# Designing a nanobody against a 2'-5' RNA ligase

The target is a 2'-5' RNA ligase from an uncultured Gammaproteobacteria bacterium.

Target sequence: MNNTPKSFYVLYPKDKKIKDTLNAIKILSDNSQRTAAHITVRGPYSKKLTKSIVDAYSKDIANTSLHFSEVANFFDCGQNTVFFKCDDNEKLRKIWKKKGYKDFKPHITLYNGTDEVFAKKLFERLQQNFKSFDFKVDRLSFLESKSSDDMDFYRPKIETRLG

Starting nanobody, numbered sequentially along the chain: QVKLEESGGGLVQAGGSLRLSCAASGSLDDFFNMGWFRQAPGKEREFVADILLINGRTYYADSVKGRFTIYRDNYKNTVYLQMNSLKPEDTAVYYCNALDLNYPGFYWGQGTQVTVSS

Modelled complex:
């Protein structure tokens, strides 16, 4: 079996209110959720980027505000996936290469599970109520799938209050 | 702007019941979830109960399971907390909390006092 760890590079929101809101939606939608809300920029791939490349990419996107104005889904692909679609951004476009995507489609997955009825209700509720927001970024974060405890689980616990 | 108003607190003997209300200024459909937290003197605020407004799924802290019930009334834009078999350790200020989908963030009411005497 191939046991090579997979590498991926993500952006987390800098703004606490946005971070807490997105994480709450994720965890309340699926309590088994293991990742904090994020944008995958690259990966998962077997080959790591060099430190100098990661630093250059981080510098290129530092202090960038990514805009989100649309909620979308993959229901036509048979997936119960609901996500915020990132508006076009020139700086992100230069570094973005998520595995399995041929076109530039940065996004924040909110739900990807087995409950089709819930997924459709979530999409409808967000589409009806959703306000556009900015996702301010600081730097590229590295995650490794084999030791995914680092990627594990920023979760605002229902038992822990925000604010 | 979202406004949450709690009511229904008071003084009750152990074993008694109270129903708390949290009225929202807008539609409950504007929120992802609504719930209750409580804070006793000298303690940190702790989770009590939550209802997910998309599908009605509920969550309870272990200390209140079987005694407290959370439910909604869409016509009154209100979420209720029915508290039965009350114990002195349930004494606290109870706060309503909601996640607003229109203006991201958690919103809190001002709190309502619940006092359970021996």

All structures and changes in binding described here are predicted, not measured.

## Step 1: L101F and F106I

In the variant with L101F and F106I, both in CDR3, the predicted bond with the target is weaker than in the parent, the best design so far. F101 lies against the same target residues as the leucine did: R125, L126 and N129. Binder F106 rests on target A24 and L162, whereas isoleucine only grazes D20, A24 and R161. Losing the ring's broad surface may be the cost, despite a new salt bridge from binder D50 to target R161, but the substitutions cannot be judged separately. Neither is kept.

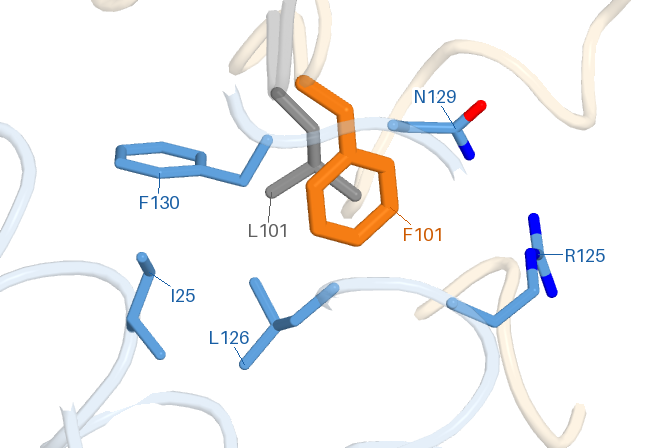
L101F near target I25, R125, L126, N129 and F130, with the old side chain gray, the new one orange and target residues blue. Here and below, any dashes link polar atoms that lie close in one sampled model; the description keeps to bonds found in a majority of the models.

## Step 2: L28I and L99A

Swapping in L28I (CDR1) and L99A (CDR3) is predicted to leave a far weaker binder, with no reliable placement on the target. In the parent, binder L28 makes no consistent contact, while L99 sits against target T21. Alanine removes most of that hydrophobic side chain, making it the likelier culprit, though isoleucine could also disturb CDR1. The parent stays.

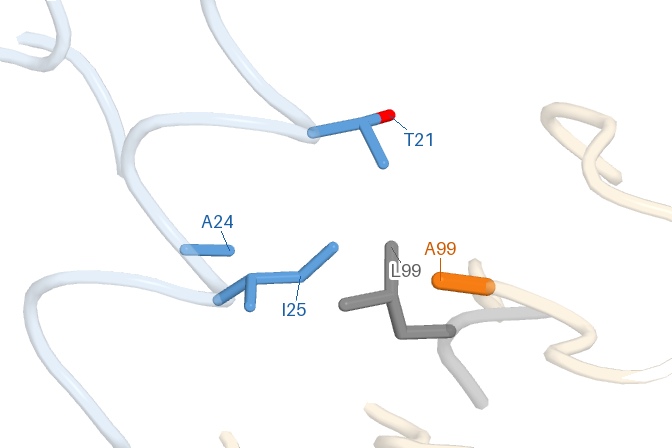
L99A near target T21, A24 and I25.

## Step 3: D29G, L53E and L99K

Carrying D29G (CDR1), L53E (CDR2) and L99K (CDR3), the binder is expected to attach far less firmly. No dependable complex emerges. In the parent, binder D29 forms a salt bridge and a backbone hydrogen bond with target R125, which L53 only brushes. Glycine may loosen CDR1, and lysine brings a charge to the spot where leucine meets target T21. Any of the three could contribute, and all are dropped.

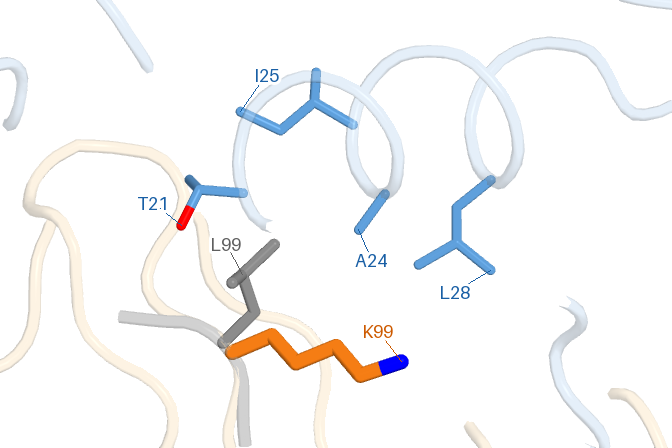
L99K near target T21, A24, I25 and L28, with the variant laid onto the parent's pose.

## Step 4: D29S and L53I

Given D29S in CDR1 and L53I in CDR2, binding is expected to be essentially unaltered. Binder S29 loses the salt bridge to target R125 but keeps the backbone hydrogen bond, and I53 skims R125 as leucine did. The charge pair therefore looks dispensable, perhaps because water competes well for exposed charges. The parent is retained.

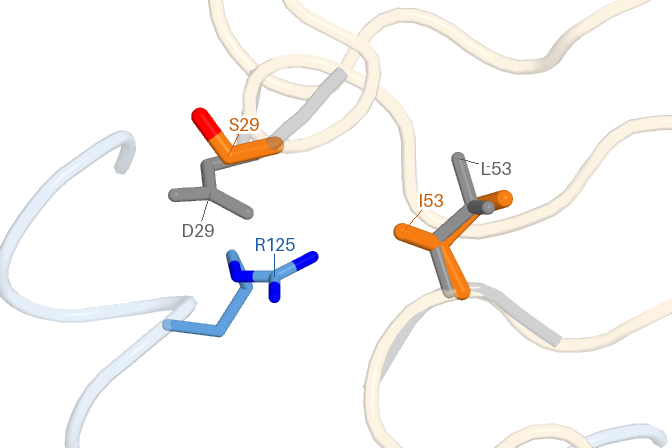
D29S and L53I near target R125.

## Step 5: I54G and N55D

With I54G and N55D in CDR2, the binder is predicted to hold the target far more loosely, and its position becomes uncertain. In the parent, I54 nestles among target F118, K121, L122 and R125, with binder N55 also against F118. Lysine and arginine have long hydrocarbon stems, so this patch is more hydrophobic than its charges suggest. Glycine would leave it uncovered, a plausible cause, although this pair does not isolate it. Both are discarded.

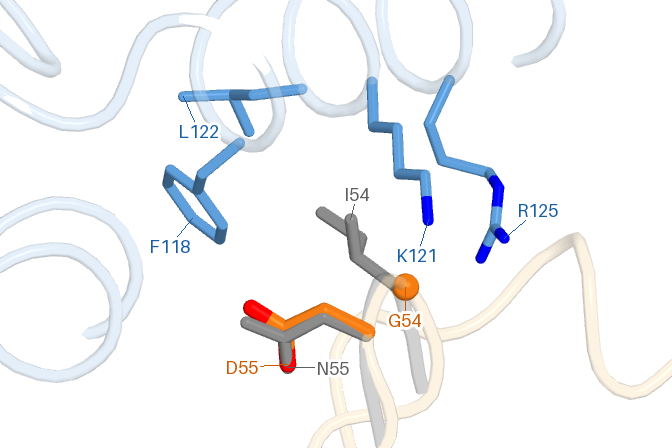
I54G and N55D near target F118, K121, L122 and R125, with the variant laid onto the parent's pose.

## Step 6: L28R, D29L and R57E

The variant with L28R and D29L in CDR1 and R57E in CDR2 is thought to be far less able to bind, and yields no trustworthy arrangement. The parent's L28 has no lasting contact, its D29 pairs with target R125, and its R57 lightly touches target S29 and D115. Glutamate near D115 could be repelled, as could a new arginine near R125. With the blame unresolved, the parent stands.

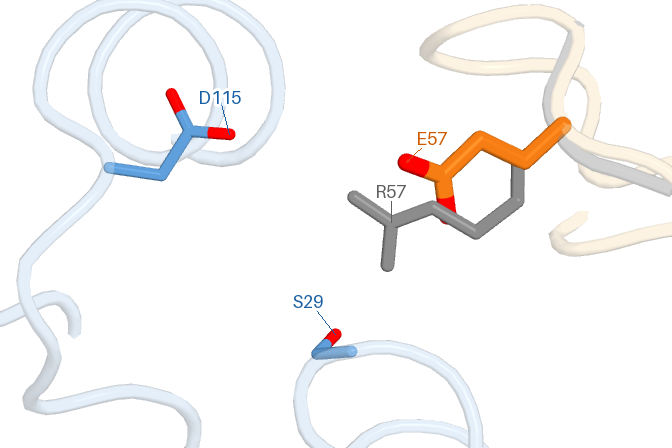
R57E near target S29 and D115, with the variant laid onto the parent's pose.

## Step 7: D30L and P104V

In the variant with D30L (CDR1) and P104V (CDR3), the modelled bond with the target is weaker. Binder D30 grazes target N129, while leucine finds no steady partner and may be left exposed to water. P104 lightly touches target K17, I18 and T21; valine instead makes a backbone hydrogen bond to K17. That bond does not rescue the pair, and neither substitution goes forward.

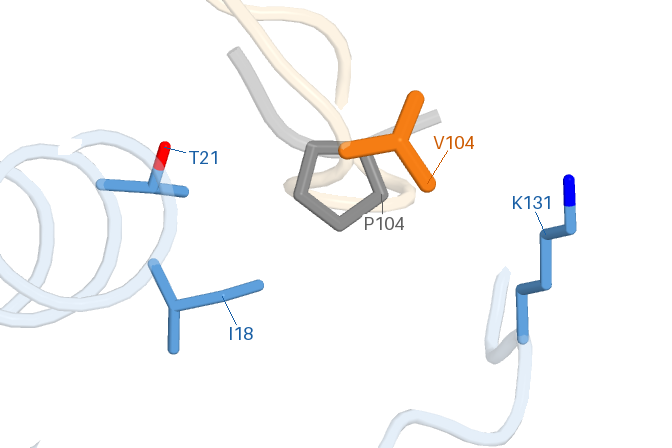
P104V near target I18, T21 and K131.

## Step 8: I54Y

Swapping in I54Y in CDR2 is predicted to leave a far weaker binder, with no credible bound structure. Here a single substitution is responsible. The site formed by target F118, K121, L122 and R125 accommodates isoleucine, but tyrosine is probably too long and rigid. Together with step 5, this suggests a need for a medium-sized hydrophobic side chain. I54 stays.

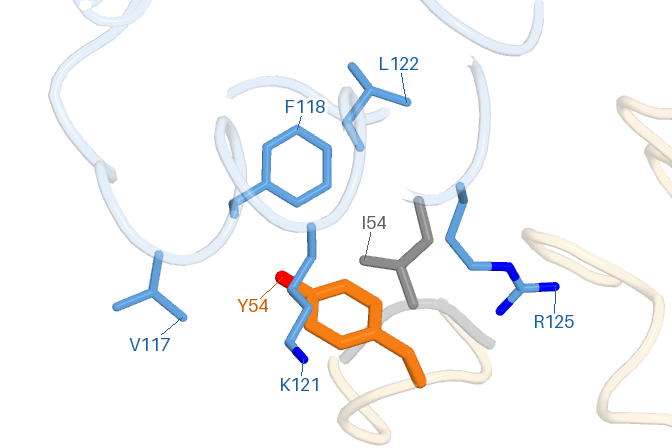
I54Y near target V117, F118, K121, L122 and R125.

## Step 9: D30S

Carrying D30S in CDR1, the binder is expected to attach more firmly. Serine itself only brushes target R125 and N129, little more than aspartate did. The gains are next door, in new backbone hydrogen bonds from binder L28 to target R125 and from binder D29 to target N129. A small, neutral, polar residue seems to let the loop settle against this helix, a benefit not seen with leucine in step 7. This variant becomes the parent.

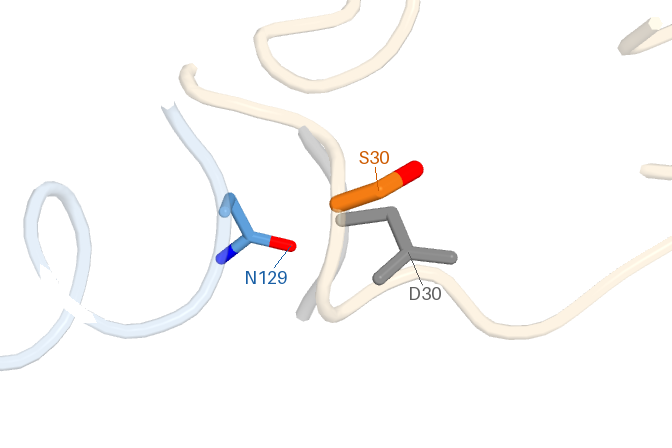
D30S near target N129.

## Step 10: N33G

Given N33G in CDR1, predicted binding is greatly diminished. N33 rests against target L28, which glycine hardly reaches, and the binder shifts on the target. Binder D50 now meets target L28, L99 meets A24, and N102 hydrogen-bonds to N129, but both backbone bonds gained in step 9 disappear. Glycine's flexibility may undermine the loop's shape. The substitution is dropped.

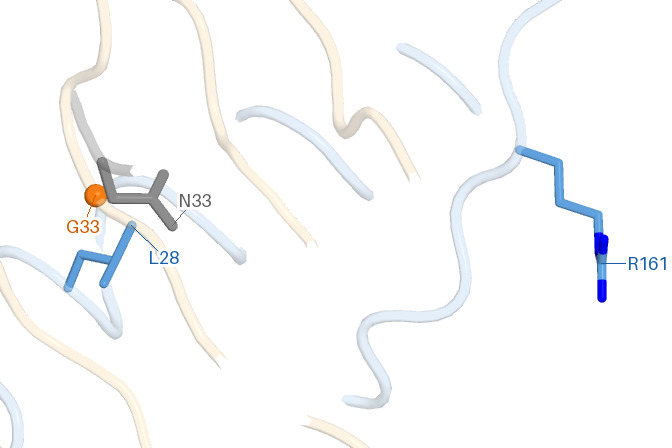
N33G near target L28 and R161.

## Step 11: F31W

With F31W in CDR1, the binder is predicted to hold the target far more loosely. Either residue hydrogen-bonds to target R125 through its backbone, and binder G105 even gains a backbone bond to target T21. The contacts do not explain the loss, though the larger ring might crowd the binder's own loop. F31 remains.

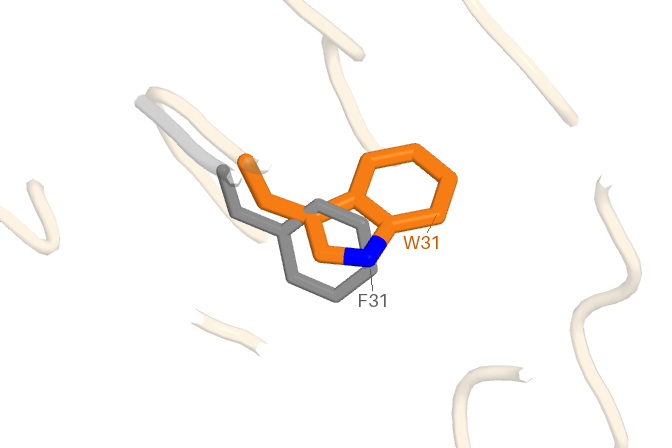
F31W, with no target residue close enough to be drawn.

## Step 12: F32Y, L99Y and F106L

The variant with F32Y in CDR1 and L99Y and F106L in CDR3 is thought to be far less able to bind, and no convincing complex forms. The parent's F32 lies against target I25, L28 and L122, a hydrophobic cluster where a hydroxyl could lack a partner. Tyrosine at 99 adds bulk beside target T21, and leucine at 106 removes the ring covering target D20, A24 and L162. Each is a plausible cost, and none is kept.

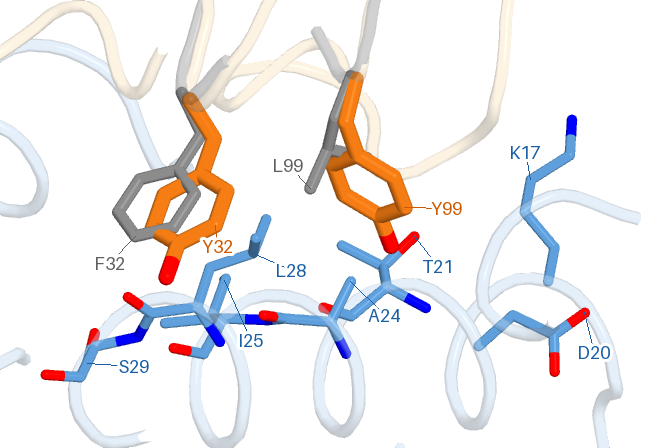
F32Y and L99Y near target K17, D20, T21, A24, I25, L28 and S29, with the variant laid onto the parent's pose.

## Step 13: D29S, N102S and P104L

In the variant with D29S in CDR1 and N102S and P104L in CDR3, the predicted bond with the target is stronger. Binder S29 preserves the backbone bonds to target R125 and N129. S102 hydrogen-bonds to the backbone of N129, which asparagine only grazed. The parent's P104 leans on target F130, whereas leucine reaches I18, T21 and F133 and makes a backbone bond to T21.

Elsewhere, binder S30, F37 and L99 gain contact with target N129, R161 and A24, respectively. Binder L52 and L101 lose contact with target L28 and N129, and the parent's salt bridge from R57 to target D115 goes. Since D29S looked neutral in step 4, the CDR3 changes probably matter most, with leucine perhaps reaching hydrophobic surface that proline and valine cannot. All three enter the new parent.

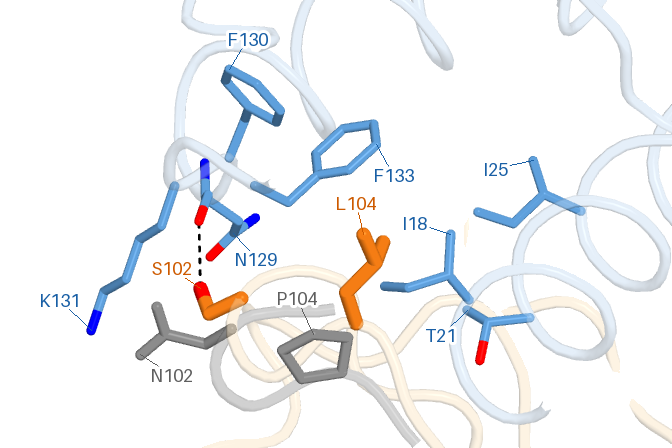
P104L and N102S near target I18, T21, I25, N129, F130, K131 and F133.

## Step 14: R57Y and L99H

Swapping in R57Y (CDR2) and L99H (CDR3) is predicted to leave a far weaker binder. R57 hydrogen-bonds to the backbone of target S29, while tyrosine has no regular contact. L99 covers target T21, A24 and I25, but the more polar histidine misses I25. The binder shifts, losing the F37 contact and D50 salt bridge with target R161, along with the L104 backbone bond to target T21. Either substitution could start this slippage, and the parent stays.

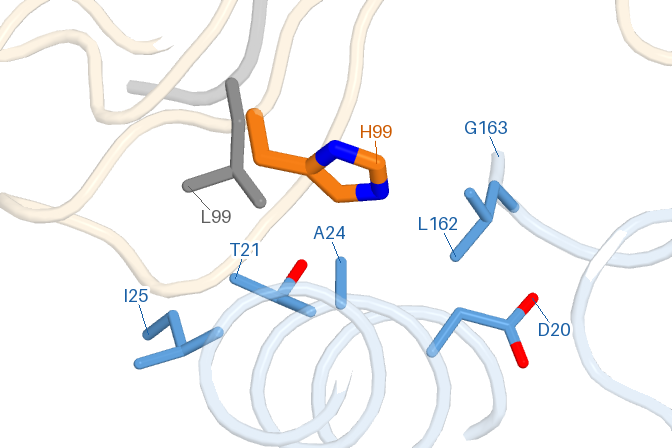
L99H near target D20, T21, A24, I25, L162 and G163.

## Step 15: N33S and N55D

Carrying N33S (CDR1) and N55D (CDR2), the binder is expected to attach more firmly. D55 lies against target F118, which this parent's N55 only brushes. Serine touches target L28 less than asparagine did, but binder D50 and L52 close in on that leucine. Binder F37 gains target L162, while F106 loses A24.

Serine may make room without glycine's flexibility, although neither substitution can take sole credit. The tolerance of N55D here also points to I54G as the main problem in step 5. Both substitutions are kept.

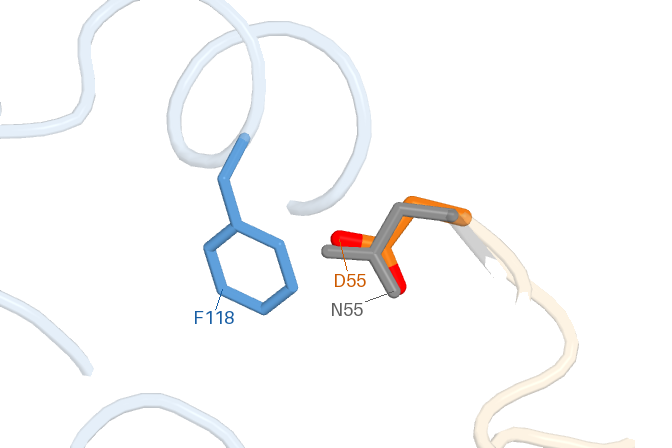
N55D near target F118.

## The resulting design

The best design carries D29S, D30S, N33S, N55D, N102S and P104L. It is predicted to bind far better than the starting nanobody, with a confidently modelled interface.

Final sequence: QVKLEESGGGLVQAGGSLRLSCAASGSLSSFFSMGWFRQAPGKEREFVADILLIDGRTYYADSVKGRFTIYRDNYKNTVYLQMNSLKPEDTAVYYCNALDLSYLGFYWGQGTQVTVSS

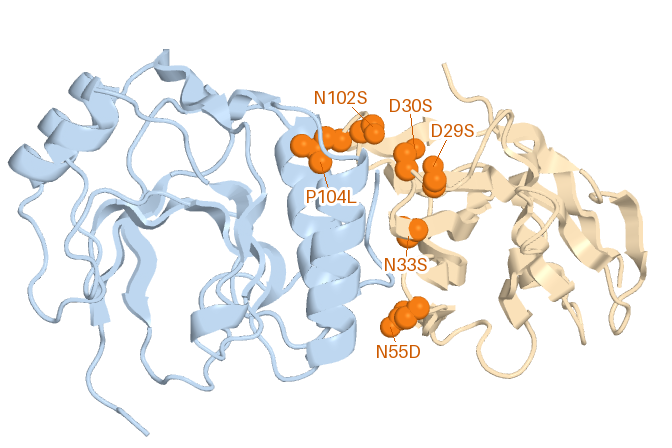
The whole final complex, with the target pale blue, the binder pale orange and side chains that differ from the start as orange spheres.

## What the predictions favor

The predictions favor well-fitted hydrophobic side chains against the target's helices: binder F32 on I25, L28 and L122; I54 among F118, K121, L122 and R125; L99 on T21, A24 and I25; and L104 on I18, T21 and F133. Framework F37 and F47 extend the interface to the target's loop from I158 to L162.

Around target R125 and N129, they favor backbone hydrogen bonds from CDR1, with small polar serines at binder positions 29, 30 and 102. The starting salt bridge to R125 appears unnecessary, while the final design pairs binder D50 with target R161 and R57 with target D115.

Avoid glycine at binder position 33, tyrosine at 54 and tryptophan at 31, each of which sharply lowers predicted binding on its own. Every variant replacing binder L99, F106 or R57 also fares worse, as does the one with glycine at 54, but these always include other substitutions, so the case against them is less direct.